Fitting an antibody to a bacterial transaminase

A histidine sits midway along a helical stretch of the target, diaminobutyrate--2-oxoglutarate transaminase, flanked by arginines and acidic residues. The binder facing it is an antibody Fv with a heavy chain (HC) and a light chain (LC), each numbered sequentially. Every structure here is modelled, and every gain, loss or tie is a computed estimate rather than a measurement.

Target: MAAGLATLRFIKEQELPERARLLGERLQHRLDALADRQDCIGDVRGLGLMVGVEIVDGREQPDRLGHIPASPRLAAQIQQECLKCGLILEVGGRHSSVIRFLPPLIITEEQVDEIIDRFSEAVQAAREALSC

Starting binder: VH: DVQLQESGPSLVKPSQTLSLTCSVTGDSITKNSWSWIRKFPGNRLEYMGYVRKKDRKFYNPSLKSRISITRDTSKNQYYLDLNSVTTEDTATYYCANRNKAYWGQGTLVTVSA VL: DIVLTQSPATLSVTPGNSVSLSCRASQSVSDELHWYQQKSHESPRLLIKYVSERASGIPSRFSGSGSGTDFTLSINSVETEDFGMYFCQQYLDWPATFGGGTKLEIK

In silico complex, binder last:
């Protein structure tokens, strides 16, 4: 009886890591696509569903290493706009300019897409609010 | 203006590694994300993968076990390695920035015994 | 993978006439649908991004429309330099994919 439950738990645990990887890749790919149209989106990185987005000042020129200055004021405004549409994200990082996504492991593809749609709208609204 | 130029062998034997270089001028390679795209005989295009500004890579799943994209920021170049090639890998290979506003001229690579 | 089906495969037109090229996606690609032109012996050239936004330097005779799964590239008053291959491409879902192309040729 214990062996059967351990086997079922093992199968379930194997599916959850692969699911997190696939959905995390979807989330990161969608954020990369957003970065193509929004120059305030800098680095996108993540491991599984733990994904971070650096917010930068898109008006500044990159330095010799390709770094664009962080924009903590815009990151904070984006967080505020996200909250208005029901999306709760953390802001952190060295310069308080990294927006962190940490959706639950049971999230669906449709929910990942909705998160990105709301985030995209929040970014646009935040840029309009700060005239940047 | 940003320019991209592919270089590498035009003929590769089956089972070998296809290695190509994309040289970028007019901008720093660290400013953008960079991709490899190939066009097979018969005009079918395949997006092979890309490397982000921070050296994170995304590969087409159909190639994941065989493909590697790397870069050298000091030379302002990025590279394609495709392992264990077959004649089905015969194609024209293009480098391009990820939003595809800039493309190289393309280089034909033939895989034959 | 998202399949993009372009039609017709070949389109013959007399210069001065207008044409429309179709791209149909196997599932919604939202507004992540882009169009490229490739002339003989040249690399692809971005024409239209995000369904309807012309890329820098693209003449106004090129326009795009559509949404979701059905998209159209329109060329008003085709010029001789417009003949060649046209591809649609989606970037919503990974891997990014291209359509099979439409060849625009002189009638």

The histidine is target H29. Initially, the LC meets it and target R26, R30 and R37, while the HC reaches target D32, D36 and a neighbouring strand. Each variant is built from, and compared with, the best design so far, called the incumbent.

Problem: What does LC W94→E do in CDR-L3?

Solution: Predicted affinity is far lower. The tryptophan rests against target H29, whereas the glutamate variant yields no reliable bound structure. A small, charged side chain is probably a poor replacement for that broad ring.

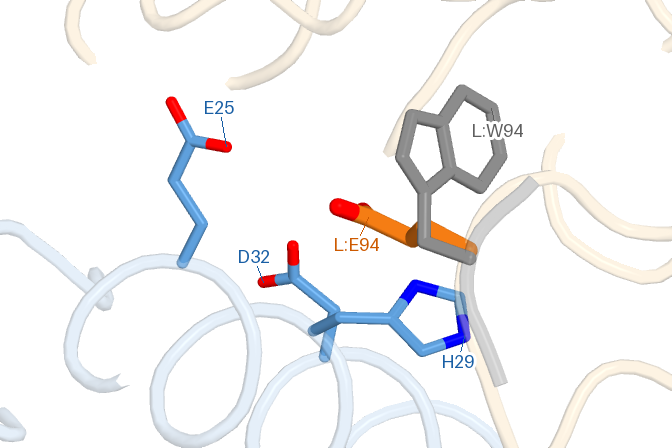
LC W94→E, overlaid on the earlier pose near target E25, H29 and D32, with the old side chain gray, the new one orange and target residues blue. Only one of the repeated predictions is pictured each time, with dashes for its possible hydrogen bonds; the discussion ignores those that don't recur across predictions.

Problem: How does LC Y91→N fare in the same loop?

Solution: Computed binding goes up, and this becomes the incumbent. The tyrosine lies against target H29 and A33, with a backbone hydrogen bond to H29; asparagine only grazes target A33 and D36. HC N99 gains contact with target D36, while HC R98 loses its bond to the target D32 backbone. These shifts do not readily explain the gain.

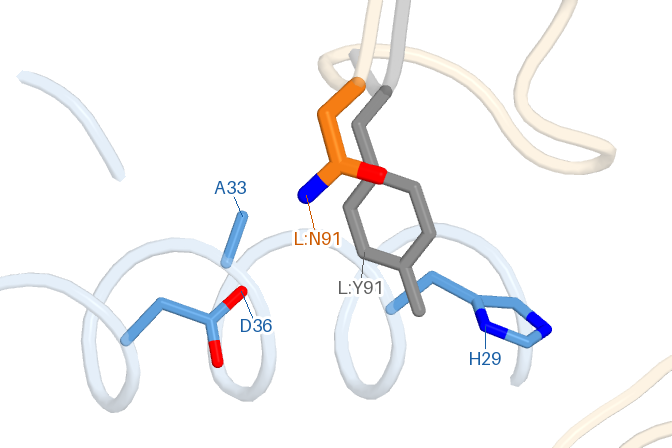
LC Y91→N beside target H29, A33 and D36.

Problem: What follows from placing aromatics in three loops with HC K54→Y/LC D31→W/LC L92→W?

Solution: The set is predicted to be strongly deleterious. The original residues respectively touch target D43, form a salt bridge with target R37 and lean on target R30. The variant has no dependable pose. Crowding is plausible, but no single substitution can be blamed.

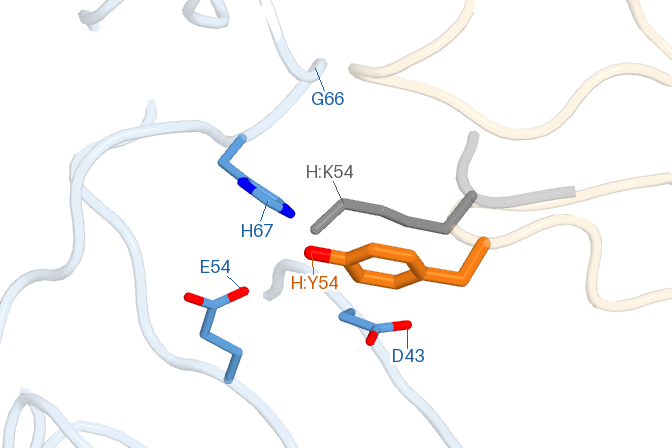
HC K54→Y with target D43, E54, G66 and H67.

Problem: Which way does LC D93→Y move the prediction in CDR-L3?

Solution: Predicted affinity is higher, and the tyrosine is kept. Aspartate forms a salt bridge with target R26. Tyrosine instead lies against target R26, R30 and D113 and hydrogen-bonds to D113. Its wider reach appears to outweigh both the lost ion pair and lost HC packing on target D32 and D36.

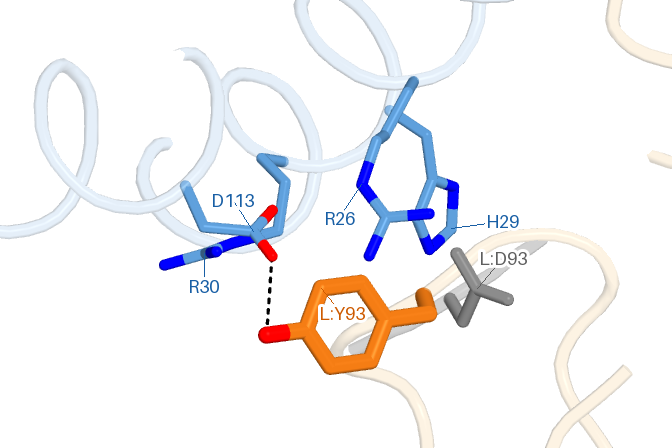
LC D93→Y among target R26, H29, R30 and D113.

Problem: What happens when CDR-H2 takes HC R52→N/R56→T?

Solution: The variant is superior by the computed score and takes over. At HC 52, a salt bridge to target D32 becomes a hydrogen bond. At HC 56, a hydrogen bond to target Q28 dwindles to a faint touch. Meanwhile, HC K54 pairs with target D43, and HC R98 regains its hold on target D32. Shorter side chains may let their neighbours settle, though the credit cannot be divided.

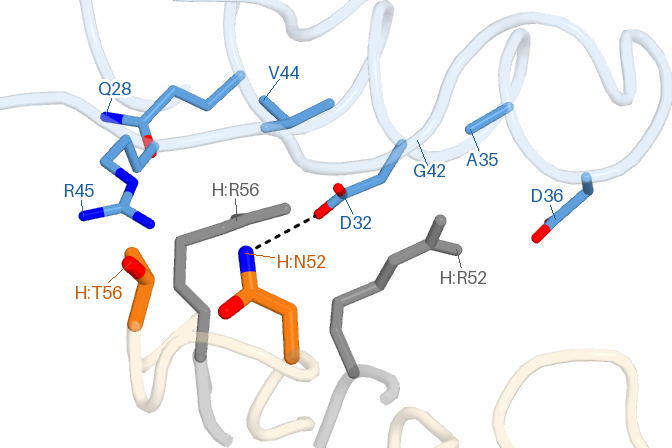
HC R52→N/R56→T near target Q28, D32, D36 and V44.

Problem: What is the effect of exchanging rings in CDR-H2 with HC F58→H?

Solution: Computed binding goes down sharply. Phenylalanine spans target E25, Q28 and H29, while histidine keeps only Q28. HC Y50 also loses target H29, and HC N52 trades its bond to target D32 for one to the target V44 backbone. The smaller, more polar ring seems to cover this helix face poorly.

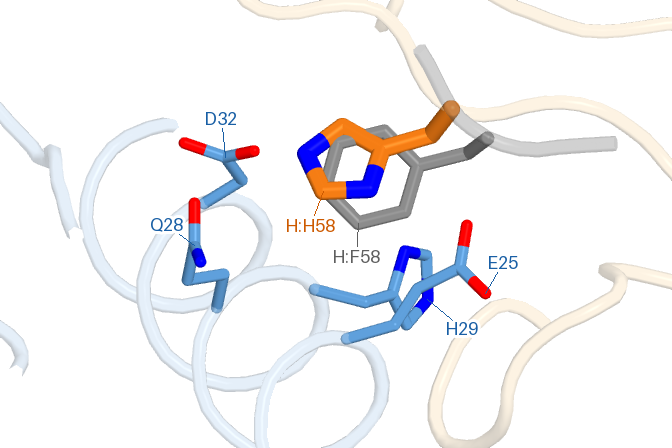
HC F58→H opposite target E25, Q28, H29 and D32.

Problem: How does LC Y50→S/L92→F/Y93→T, spanning CDR-L2 and CDR-L3, compare?

Solution: It is far inferior by the computed score. Serine scarcely reaches target R37, which the tyrosine covers, and threonine gives up the packing on target R26, R30 and D113. Phenylalanine keeps target R30 and adds D113, and LC E32 pairs with target R37, but HC N52 loses its bond to target D32. Removing both tyrosines probably costs more than the additions return.

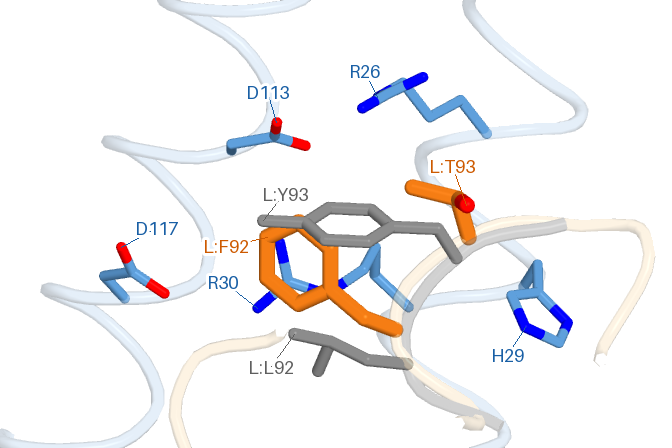
LC L92→F/Y93→T near target R26, R30 and D113.

Problem: What comes of HC N52→S/HC F58→W/LC D31→E, in CDR-H2 and CDR-L1?

Solution: Predicted affinity is much lower. Tryptophan preserves the phenylalanine's contacts, but serine loses the hydrogen bond to target D32, and glutamate fails to maintain aspartate's salt bridge with target R37. The HC K54 bridge to target D43 also disappears. These polar contacts may depend on side-chain length, although the substitutions are not separated.

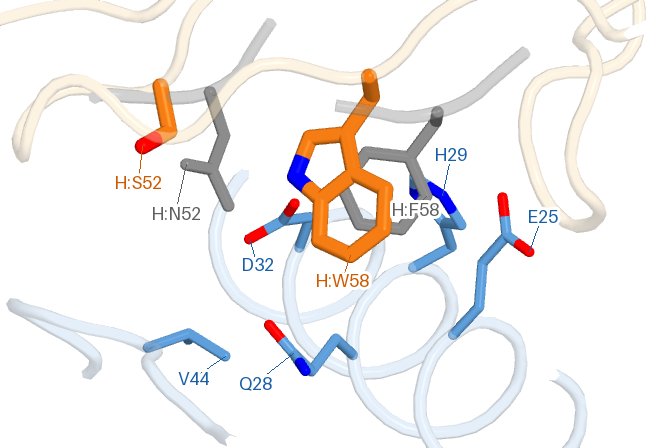
HC N52→S/F58→W facing target E25, Q28, H29, D32 and V44.

Problem: What does HC K53→R do in CDR-H2?

Solution: It is predicted to be neutral, so the incumbent stays. Lysine just brushes target G42, while arginine hydrogen-bonds to its backbone. An added bond need not bring a net gain.

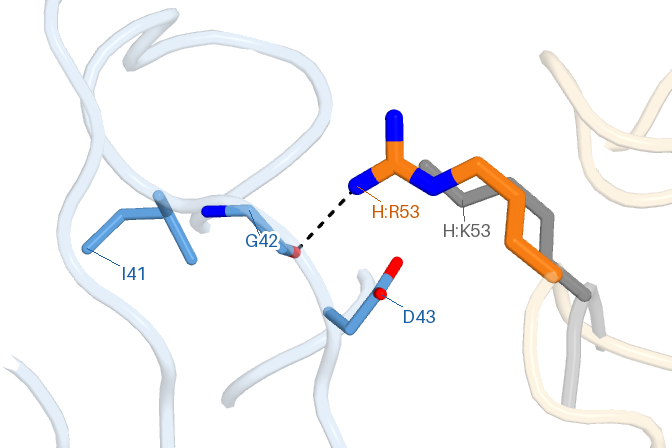
HC K53→R beside target I41, G42 and D43.

Problem: Where does LC Y50→R/L92→I land, with substitutions in CDR-L2 and CDR-L3?

Solution: Computed binding goes down. Isoleucine touches target R30 as leucine does. Arginine retains contact with target R37 but brings positive charges together, a likely penalty despite a new salt bridge from LC E32 to that same target residue.

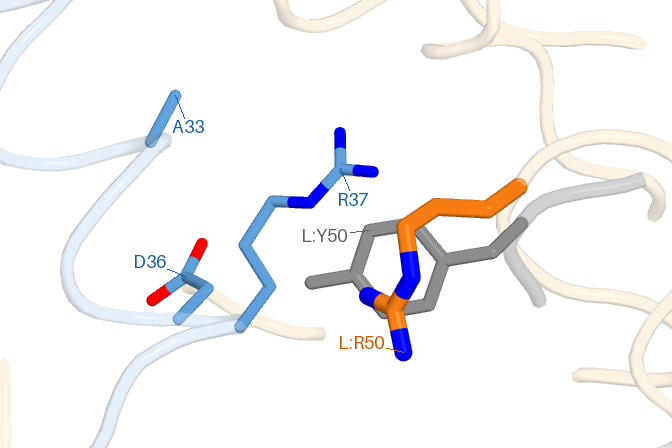
LC Y50→R near target A33, D36 and R37.

Problem: What results from shortening a CDR-H2 side chain with HC K54→A?

Solution: The substitution is predicted to be beneficial and is carried forward. Lysine pairs with target D43 but also sits near the positive target R45. Alanine nestles against both, and LC E32 gains a salt bridge to target R37. Relief from repulsion may be worth more than the lysine's ion pair.

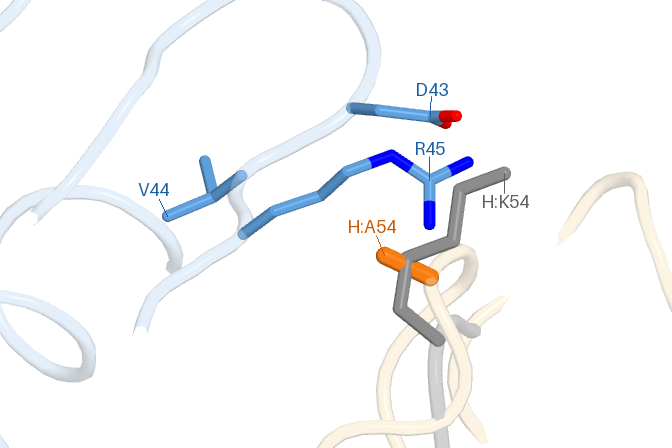
HC K54→A against target D43, V44 and R45.

Problem: With alanine now next door, how does HC K53→R behave?

Solution: Predicted affinity is essentially unchanged, and lysine remains. Arginine replaces glancing contacts along target I41, G42 and D43 with hydrogen bonds to the I41 and G42 backbone. The cost of immobilising a flexible side chain may cancel the benefit.

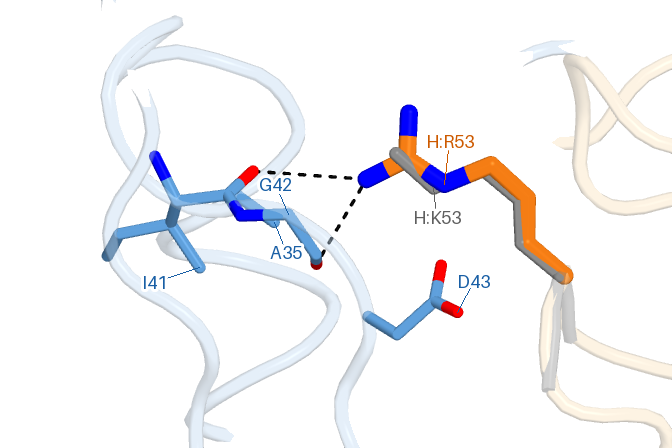
HC K53→R near target A35, I41, G42 and D43.

Problem: What about HC K31→R/LC E32→W, in the first CDR of each chain?

Solution: The pair ties by the computed score and is not adopted. Arginine keeps the lysine's contact with target G66 but loses target P62. Tryptophan exchanges the salt bridge to target R37 for packing on target A33 and R37. Either both substitutions matter little or their effects offset.

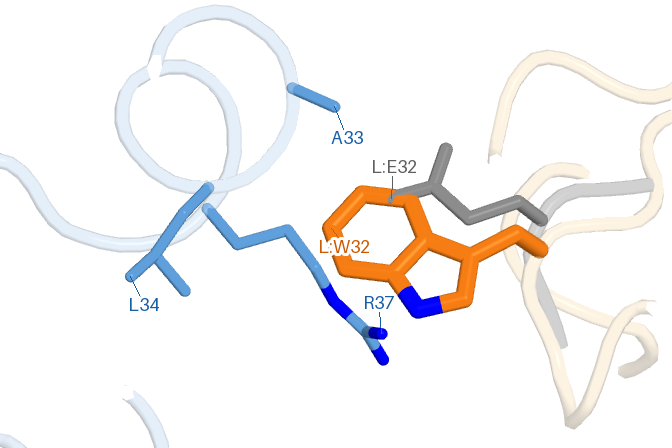
LC E32→W beside target A33, L34 and R37.

Problem: How does HC T56→V/F58→L/N99→K, across CDR-H2 and CDR-H3, perform?

Solution: Computed binding goes up, making this the incumbent. Valine settles on target Q28, which threonine only skims, and leucine covers target E25, Q28 and H29 as phenylalanine does. Where asparagine has no lasting contact, lysine lies against target D36 and hydrogen-bonds to its backbone. Together these gains seem to outweigh HC Y50 losing target H29 and LC W94 losing target E25.

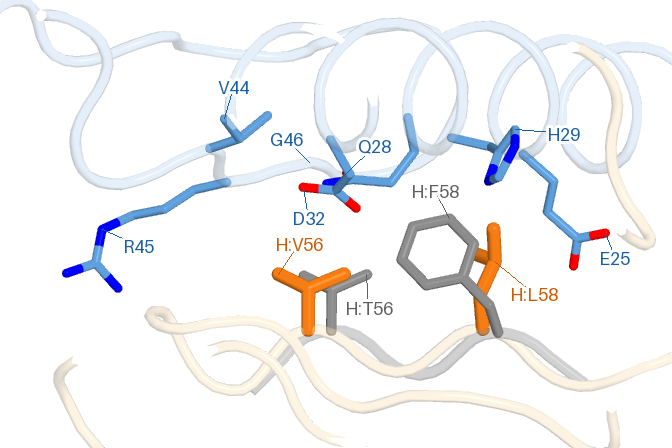
HC T56→V/F58→L near target E25, Q28, H29 and V44.

Problem: What does LC L92→I do alone in CDR-L3?

Solution: It is predicted to be neutral, and leucine stays. Both isomers rest on target R30. This suggests that LC Y50→R caused the earlier pair's decline, although the background has since changed.

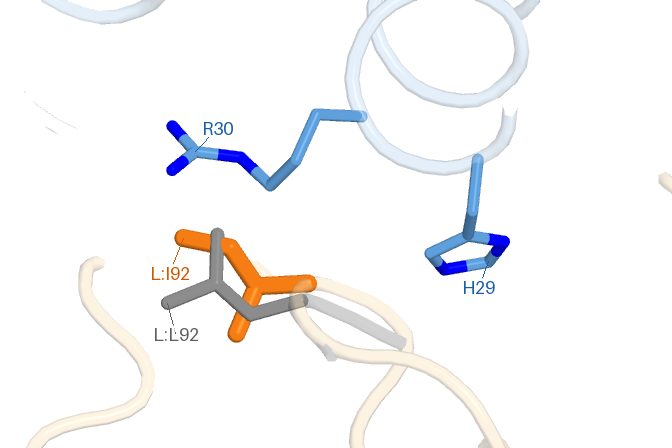
LC L92→I beside target H29 and R30.

The best design overall carries HC R52→N/K54→A/R56→V/F58→L/N99→K and LC Y91→N/D93→Y. Its predicted affinity is far higher than the starting binder's, and its interface is modelled with confidence.

Final binder: VH: DVQLQESGPSLVKPSQTLSLTCSVTGDSITKNSWSWIRKFPGNRLEYMGYVNKADVKLYNPSLKSRISITRDTSKNQYYLDLNSVTTEDTATYYCANRKKAYWGQGTLVTVSA VL: DIVLTQSPATLSVTPGNSVSLSCRASQSVSDELHWYQQKSHESPRLLIKYVSERASGIPSRFSGSGSGTDFTLSINSVETEDFGMYFCQQNLYWPATFGGGTKLEIK

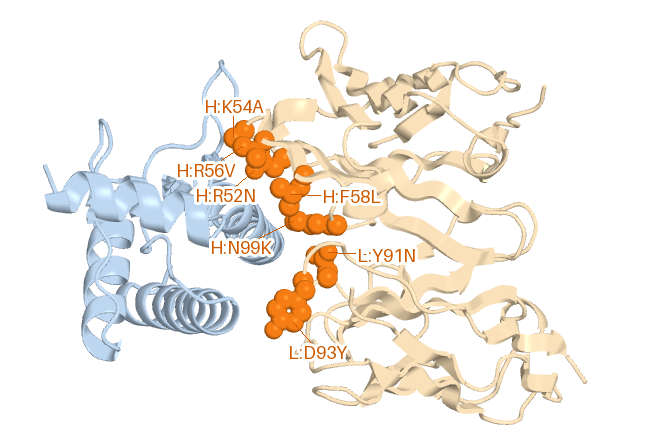
The final complex, with the target pale blue, the binder pale orange and side chains differing from the start as orange spheres.

The predictions favor largely nonpolar cover for the helix face at target E25, Q28 and H29: tryptophan at LC 94, leucine or phenylalanine at HC 58 and, with less isolated evidence, valine at HC 56. They favor tyrosine at LC 93 to span target R26, R30 and D113, leucine or isoleucine at LC 92, and asparagine over tyrosine at LC 91.

In the preferred model, target D32 takes hydrogen bonds from HC Y50 and N52, and target D36 meets the positive HC R98 and K99. Target R37 is held by LC Y50 and the acidic LC D31 and E32, while a small, uncharged HC 54 suits target D43 and R45. The predictions argue against glutamate at LC 94, histidine at HC 58, positive charges facing target R37 or R45, and loading HC 54, LC 31 and LC 92 with large aromatics together.